The target was the regulatory protein RecX from Peptococcaceae, with the sequence: MEAALDALSRRALTRHEVQERLDGKGYTSEESLGALRRLEEWGYLDDRRLALGYCQARARDGWAQARLRLTLSRRGVDRAVIDEVLAEVYAEGLELELCIEQVRKLREEEEKKAERRRRPGEAHFGAGLAAASPRQRIGAKLLQRGFPMDVVVKALDNFYKPN

The starting minibinder had the sequence: MVRAVKRFKDSSGRKKELEVEVREDGILATITDEDGNKVSRPFKLDGRKPKASFVTQAPDYSLVQVNVNLKYKDGKIEGMEVKIKPLELE

Here is the predicted structure of the unmutated complex.
């Protein structure tokens, strides 16, 4: 119990993360389960509450759902909880709106690169994505950020011809 | 008809199959996962460049960069080499 409370005082932890810390300190499974049950009863552990606050904050930072799903899954949050929280936070086209805003910013970055490449002797054609169109490069970046392909296509269509 | 089929493992070690088929003004990329789920997406080719690259998403949302080398004869695509690079989220 004291070891679990000490870990939680430092930062918000999932039930799984507290379990791991107790296991690393050599507590028995019975001791760990007892501590986890009491912490849940007292409200010190609540994975749904933790996930909700985390997703709300990361959505404000422009994170895509897939990135949050991966992060929370790695932290041991149950799949059903993740699904509920993401559905609540990303309602009514929020992910598309976030994606559109990132296209706008990435287009500005592409324009700055194009200006620098007008210098004599700096033109080049790389392999892979460096040789791709701006639409394709921006799309690849958005996919790596976790945006679904259908959202990326819709966001890009606001700025480029359909692919 | 020019097409290529490649089996690969994604960044998590899961087996997948990529099929790339040349169409009139682009390619159609289809990824099949271990469960048999498929996603097909069209991609345009930029003029007659011998190399093309794009990123697509499997049914389980894993990312794949596909690099294509096109072989032309008499203005038509005659052959295609495909290389696959699994990607991770940032």
């Amino acid at each position: 119990m004291e070891a679990a409370l000490d870990a939680l005082s430092r930062r918000a932890l999932t039930r799984h993360e507290v379990q791991e810390r107790l296991d690393g300190k050599g507590y028995t499974s019975e001791e760990s389960l007892g501590a986890l049950r009491r912490l849940e009863e007292w409200g010190y552990l609540d994975d749904r509450r933790l996930a909700l606050g985390y997703c709300q904050a990361r959505a404000r930072d422009g994170w895509a759902q897939a990135r949050l799903r991966l992060t929370l899954s790695r932290r041991g949050v149950d799949r059903a909880v993740i699904d509920e929280v993401l559905a609540e936070v990303y309602a009514e086209g929020l992910e598309l709106e976030l994606c559109i805003e990132q296209v706008r910013k990435l287009r500005e970055e592409e324009e700055k690169k194009a200006e620098r490449r007008r210098r004599p002797g700096e033109a080049h054609f790389g392999a892979g994505l460096a040789a791709a169109s701006p639409r394709q490069r921006i799309g690849a970046k958005l996919l790596q950020r976790g945006f679904p392909m259908d959202v990326v296509v819709k966001a890009l269509d606001n700025f480029y011809k359909p692919n | 008809m020019v097409r290529a089929v490649k089996r690969f493992k994604d960044s998590s070690g899961r087996k997948k199959e990529l099929e790339v088929e040349v169409r009139e003004d682009g390619i159609l990329a289809t990824i099949t996962d271990e469960d048999g789920n498929k996603v097909s997406r069209p991609f345009k080719l930029d003029g007659r460049k011998p190399k093309a690259s794009f990123v697509t998403q499997a049914p389980d949302y894993s990312l794949v960069q596909v690099n294509v080398n096109l072989k032309y004869k008499d203005g038509k695509i005659e052959g295609m080499e495909v290389k696959i690079k699994p990607l991770e989220l940032e």

All structures and binding outcomes described here were computed, and none was measured in an assay.

The K51->L mutant was predicted to engage the target far more strongly than the starting design did. On binder strand 5, lysine had made no lasting contact, whereas leucine lay against target A123, H124 and F125, probably giving that loop a nonpolar partner. Binder S53 also gained target A131 and A132, and binder Q65 hydrogen-bonded to the backbone of target G128. This mutant became the incumbent, the design on which further mutations were made.

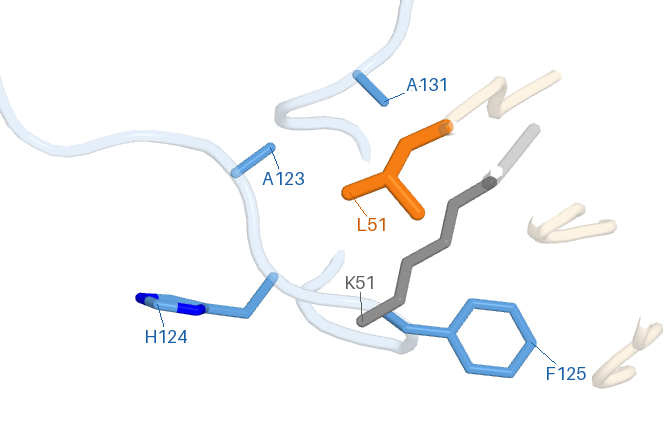
K51->L with target A123, H124, F125 and A131, the old side chain in gray, the new in orange and target residues in blue. The close-ups each come from a single predicted structure, whose polar contacts are dashed; some don't hold up in repeat predictions, and the text doesn't count them.

Comparing Q57->N with the incumbent gave the incumbent a large predicted advantage. The strand 5 glutamine had touched target M149 and hydrogen-bonded to its backbone; asparagine, one methylene shorter, apparently could not reach. The contacts newly gained by binder S53 and Q65 also disappeared.

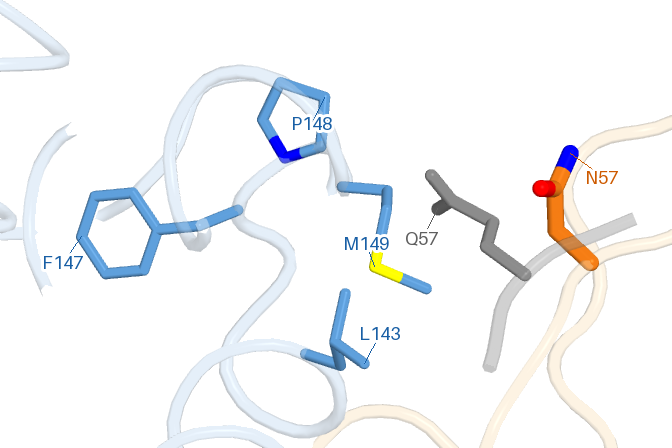
Q57->N with target L143, F147, P148 and M149.

Against the target, V55->E was computed to perform far worse than the incumbent. The strand 5 valine had nestled among target L129, A140 and L143, and the mutant could not be placed reliably. Burying a charge in this hydrophobic patch was the likely cost.

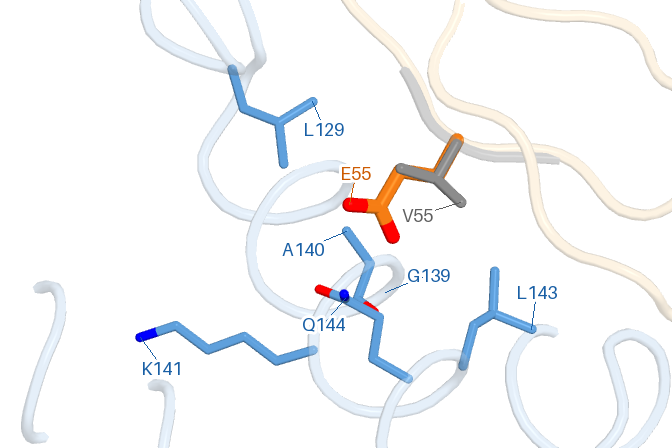
V55->E overlaid on the incumbent's pose, with target L129, A140 and L143.

For V55->T, the model expected binding to fall sharply. Threonine kept only L143 of valine's target partners, and the binder shifted, gaining contacts at target G146, F147 and P148 while its L51 left target A123 and H124. Since threonine resembles valine in size, polarity again seemed responsible.

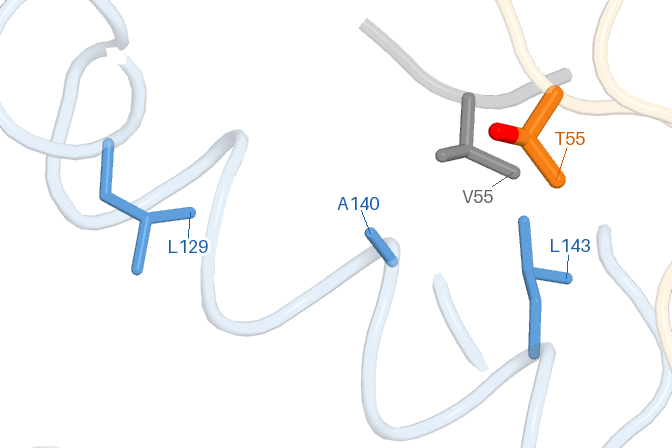
V55->T with target L129, A140 and L143.

With F43->M on strand 4, the binder was predicted to hold the target much more loosely. Phenylalanine had only grazed target Q136, M149 and N163, and methionine grazed Q136 alone. Binder S53 traded target A131 and A132 for G128, and binder Q65 lost its hydrogen bond, suggesting that the ring helped seat the wider interface.

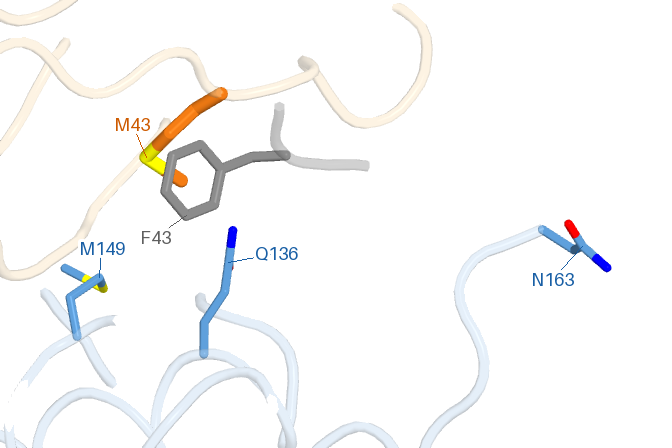
F43->M with target Q136, M149 and N163.

As a variant of the incumbent, L89->I was a stronger predicted binder. In the binder's C-terminal loop, leucine had rested on target A66 and Q144, whereas isoleucine met target L70 and G146. Branching nearer the backbone may have fitted this surface better while preserving hydrophobicity. The mutation was carried forward.

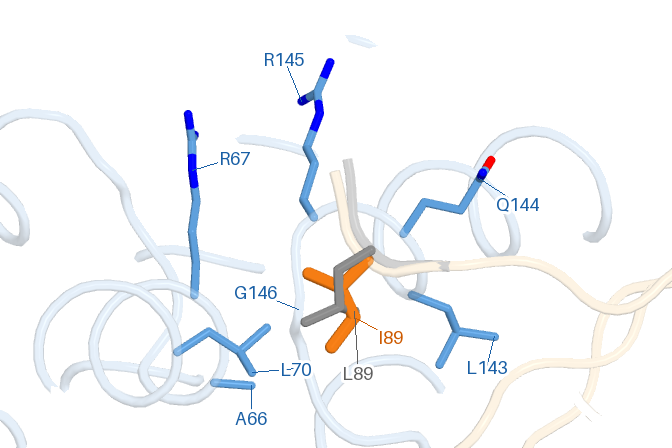
L89->I with target A66, L70, Q144 and G146.

The E90->F mutant was modelled as engaging the target far less strongly than the new incumbent did. The terminal residue kept its backbone hydrogen bond with target Q144 but stopped packing against it. Although binder E88 gained a bond to that same residue, binder F43 and Q57 lost packing with target M149, as did binder F54 with target Q136. The aromatic ring may thus have unsettled distant contacts.

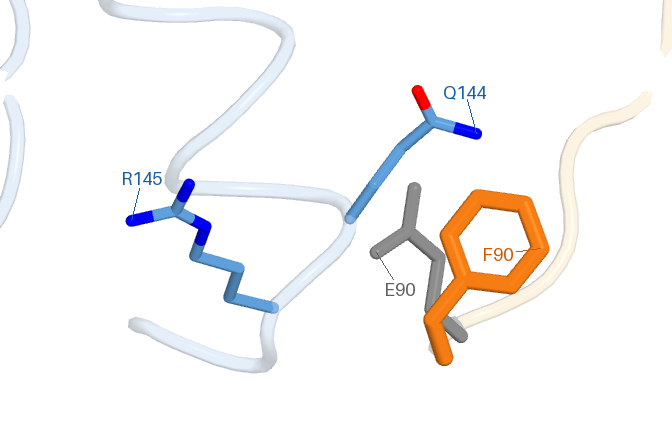
E90->F with target Q144 and R145.

Between V68->T and the incumbent, predicted binding was roughly a tie. Both side chains, on strand 6, merely brushed target F125, which may explain why a hydroxyl was tolerated, although binder V55 lost contact with target L129. The incumbent was retained.

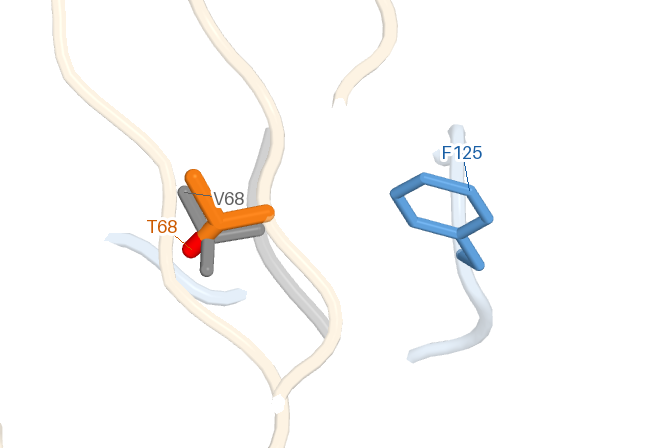
V68->T with target F125.

Q65->S performed far worse than the incumbent in the predictions. The strand 6 glutamine had leaned on target L129, while serine, presumably too short, found no stable partner. Binder I89 gained target R67, but binder L51 lost target F125, and binder S53 lost target L129 and A132.

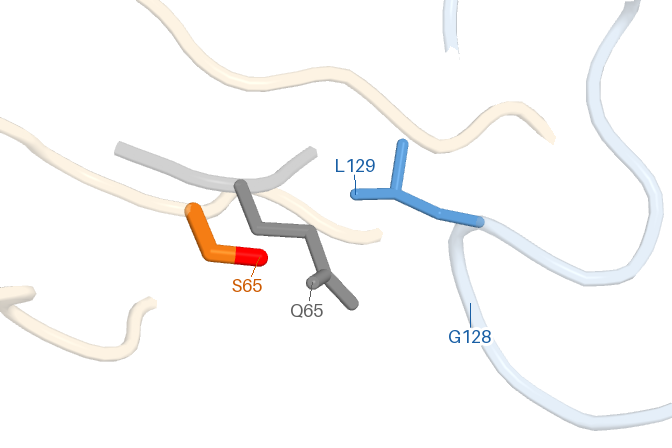
Q65->S with target G128 and L129.

For N67->K, binding was expected to drop steeply. The strand 6 asparagine had lightly touched target F125, G126 and G128; lysine held no consistent contact. The binder shifted, gaining target F147 and P148 as its L51 and S53 lost loop contacts. A long, charged side chain probably fitted poorly beside this glycine-rich stretch.

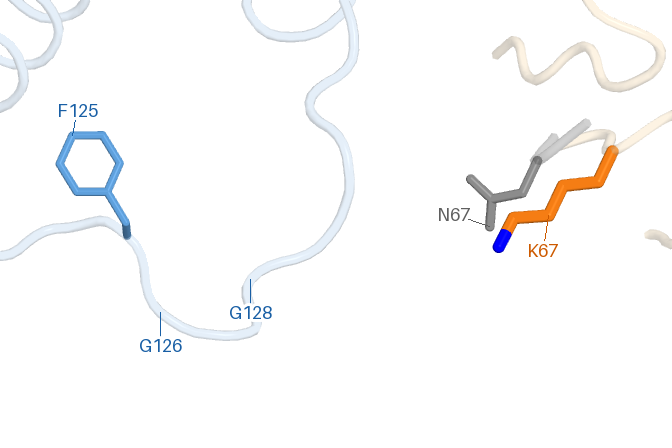
N67->K with target F125, G126 and G128.

Once F54->A was introduced, modelled binding became much looser. The strand 5 phenylalanine had lain against target Q136, and without the ring no dependable binding arrangement emerged. A methyl group probably offered too little surface, whether to the target or to the binder's own fold.

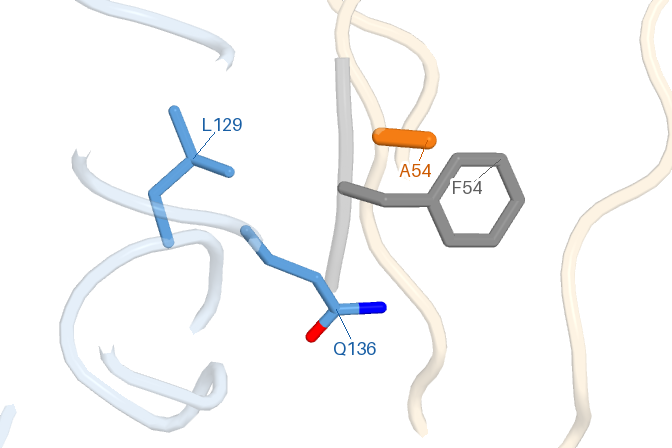
F54->A with target L129 and Q136.

The S53->A mutant was computed to be a stronger binder than the incumbent. On strand 5, alanine kept serine's contacts with target L129 and A132 and added A131, while binder N67 gained a hydrogen bond to the backbone of target G128. Removing the hydroxyl plausibly suited this close, nonpolar surface. This mutant became the incumbent.

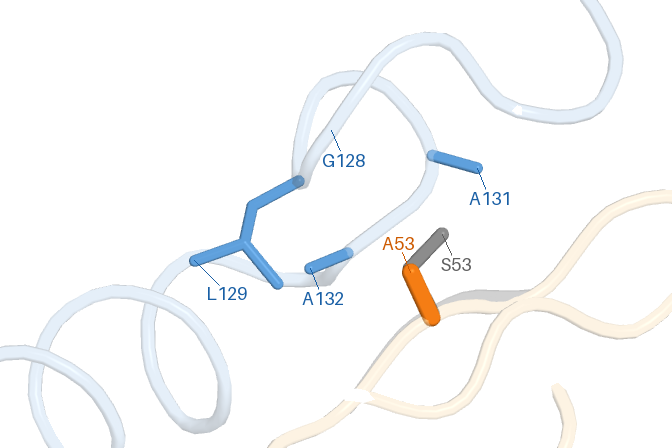
S53->A with target G128, L129, A131 and A132.

The E90->W mutant was predicted to engage the target far more weakly than the incumbent did. Tryptophan kept the backbone bond to target Q144 and exchanged packing there for target A66, R67, R145 and G146. However, binder F43 and Q57 lost interactions with target M149, and binder V55 left target L143. As with phenylalanine, terminal bulk seemed to come at the expense of central contacts.

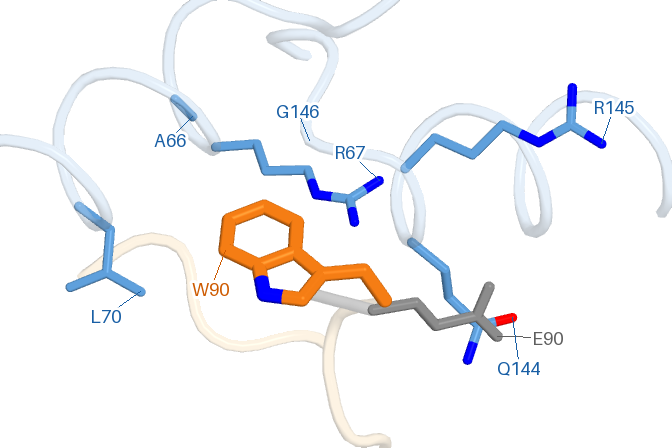
E90->W with target A66, R67, Q144, R145 and G146.

Setting I89->D against the incumbent left the incumbent far ahead in predicted binding. Isoleucine had covered target L70 and G146, whereas the mutant could not be positioned with confidence. A short carboxylate was probably a poor partner for that largely nonpolar site.

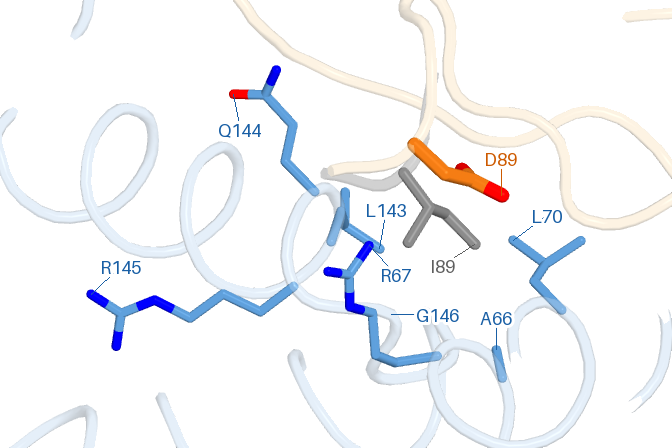
I89->D overlaid on the incumbent's pose, with target A66, R67, L70 and G146.

In the calculations, F43->L performed worse against the target than the incumbent. Phenylalanine had by now settled against target M149, but leucine only skimmed target Q136 and N163, and binder K44 lost its hydrogen bond to the backbone of target P162. Together with the methionine mutant, this suggested that hydrophobicity could not replace the ring's shape.

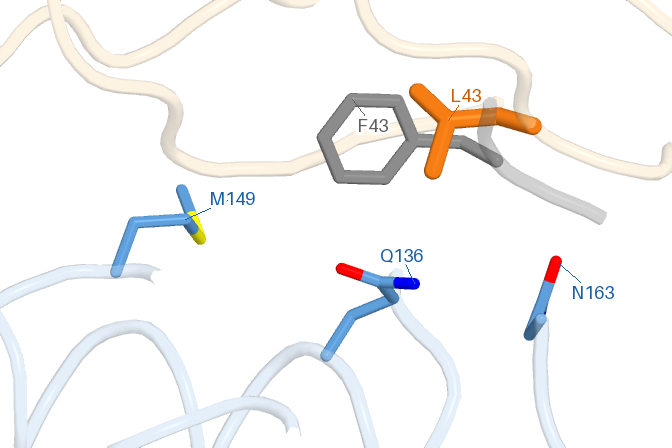
F43->L with target Q136, M149 and N163.

For E90->Q, the model expected binding to hold roughly steady. Glutamine preserved the backbone bond with target Q144 but not the packing, and binder N67 gained target G126. Neither that packing nor the charge therefore appeared essential, leaving bulk as the likelier problem with the aromatic mutants. Glutamate was kept.

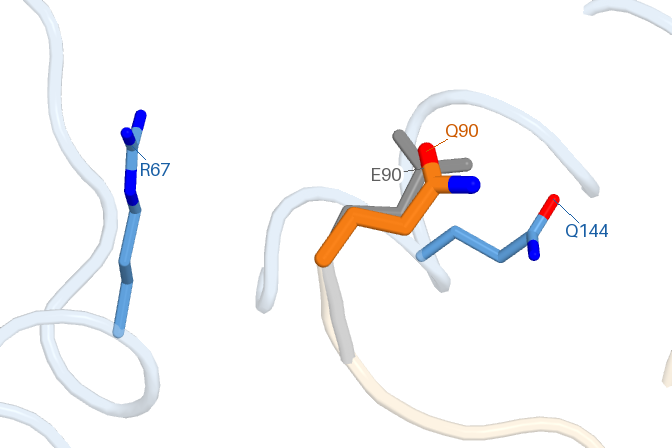
E90->Q with target R67 and Q144.

As a variant of the incumbent, A53->P was a far weaker predicted binder. Proline touched target G128 in place of L129, A131 and A132, and binder F43, K44 and L51 each lost a contact. Because proline constrains the backbone and lacks an amide hydrogen, it may have distorted strand 5.

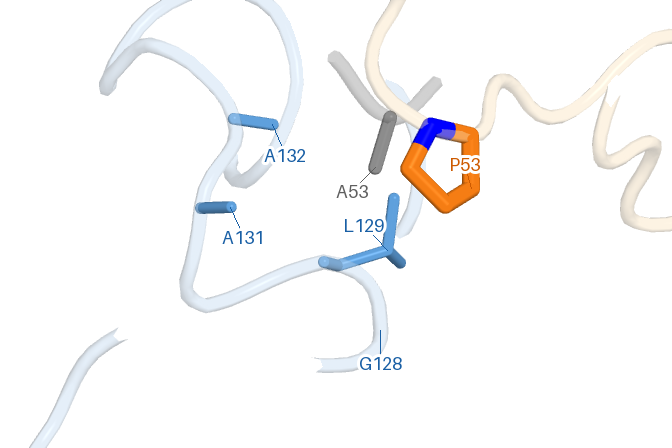
A53->P with target G128, L129, A131 and A132.

The best design overall was K51->L/S53->A/L89->I, predicted to bind far better than the starting design through a confidently modelled interface. Its sequence was: MVRAVKRFKDSSGRKKELEVEVREDGILATITDEDGNKVSRPFKLDGRKPLAAFVTQAPDYSLVQVNVNLKYKDGKIEGMEVKIKPLEIE

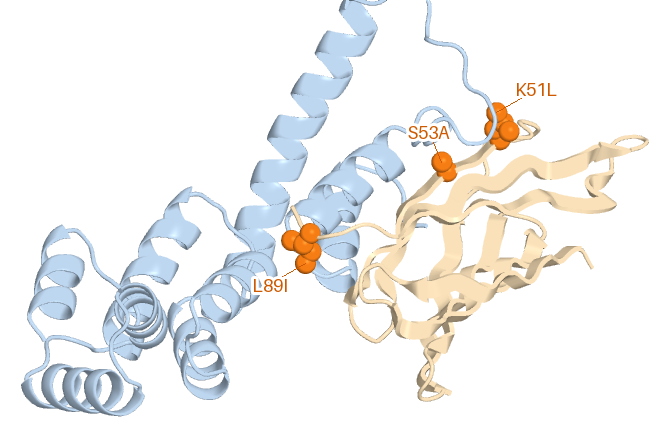
The final complex, with the target in pale blue, the binder in pale orange and the side chains of K51->L/S53->A/L89->I as orange spheres.

The predictions favored a binder whose strand 5 offered nonpolar side chains of matched size: L51 against target A123 to F125, a small A53 against target L129, A131 and A132, and V55 among target L129, A140 and L143. They preferred aromatic rings at binder F43 and F54, beside target M149 and Q136 respectively, and isoleucine at binder position 89, against target L70 and G146. Amides of suitable length completed the interface, with binder Q57 and N67 bonding to the target backbone at M149 and G128, and binder Q65 resting on target L129. Binder position 90, which bonded through its backbone, accepted glutamate or glutamine, and peripheral position 68 tolerated threonine. The predictions disfavored polarity at binder position 55, charge at 67 or 89, shorter side chains at 54, 57 or 65, aliphatic replacements at 43, proline at 53 and a bulky aromatic residue at the C-terminus.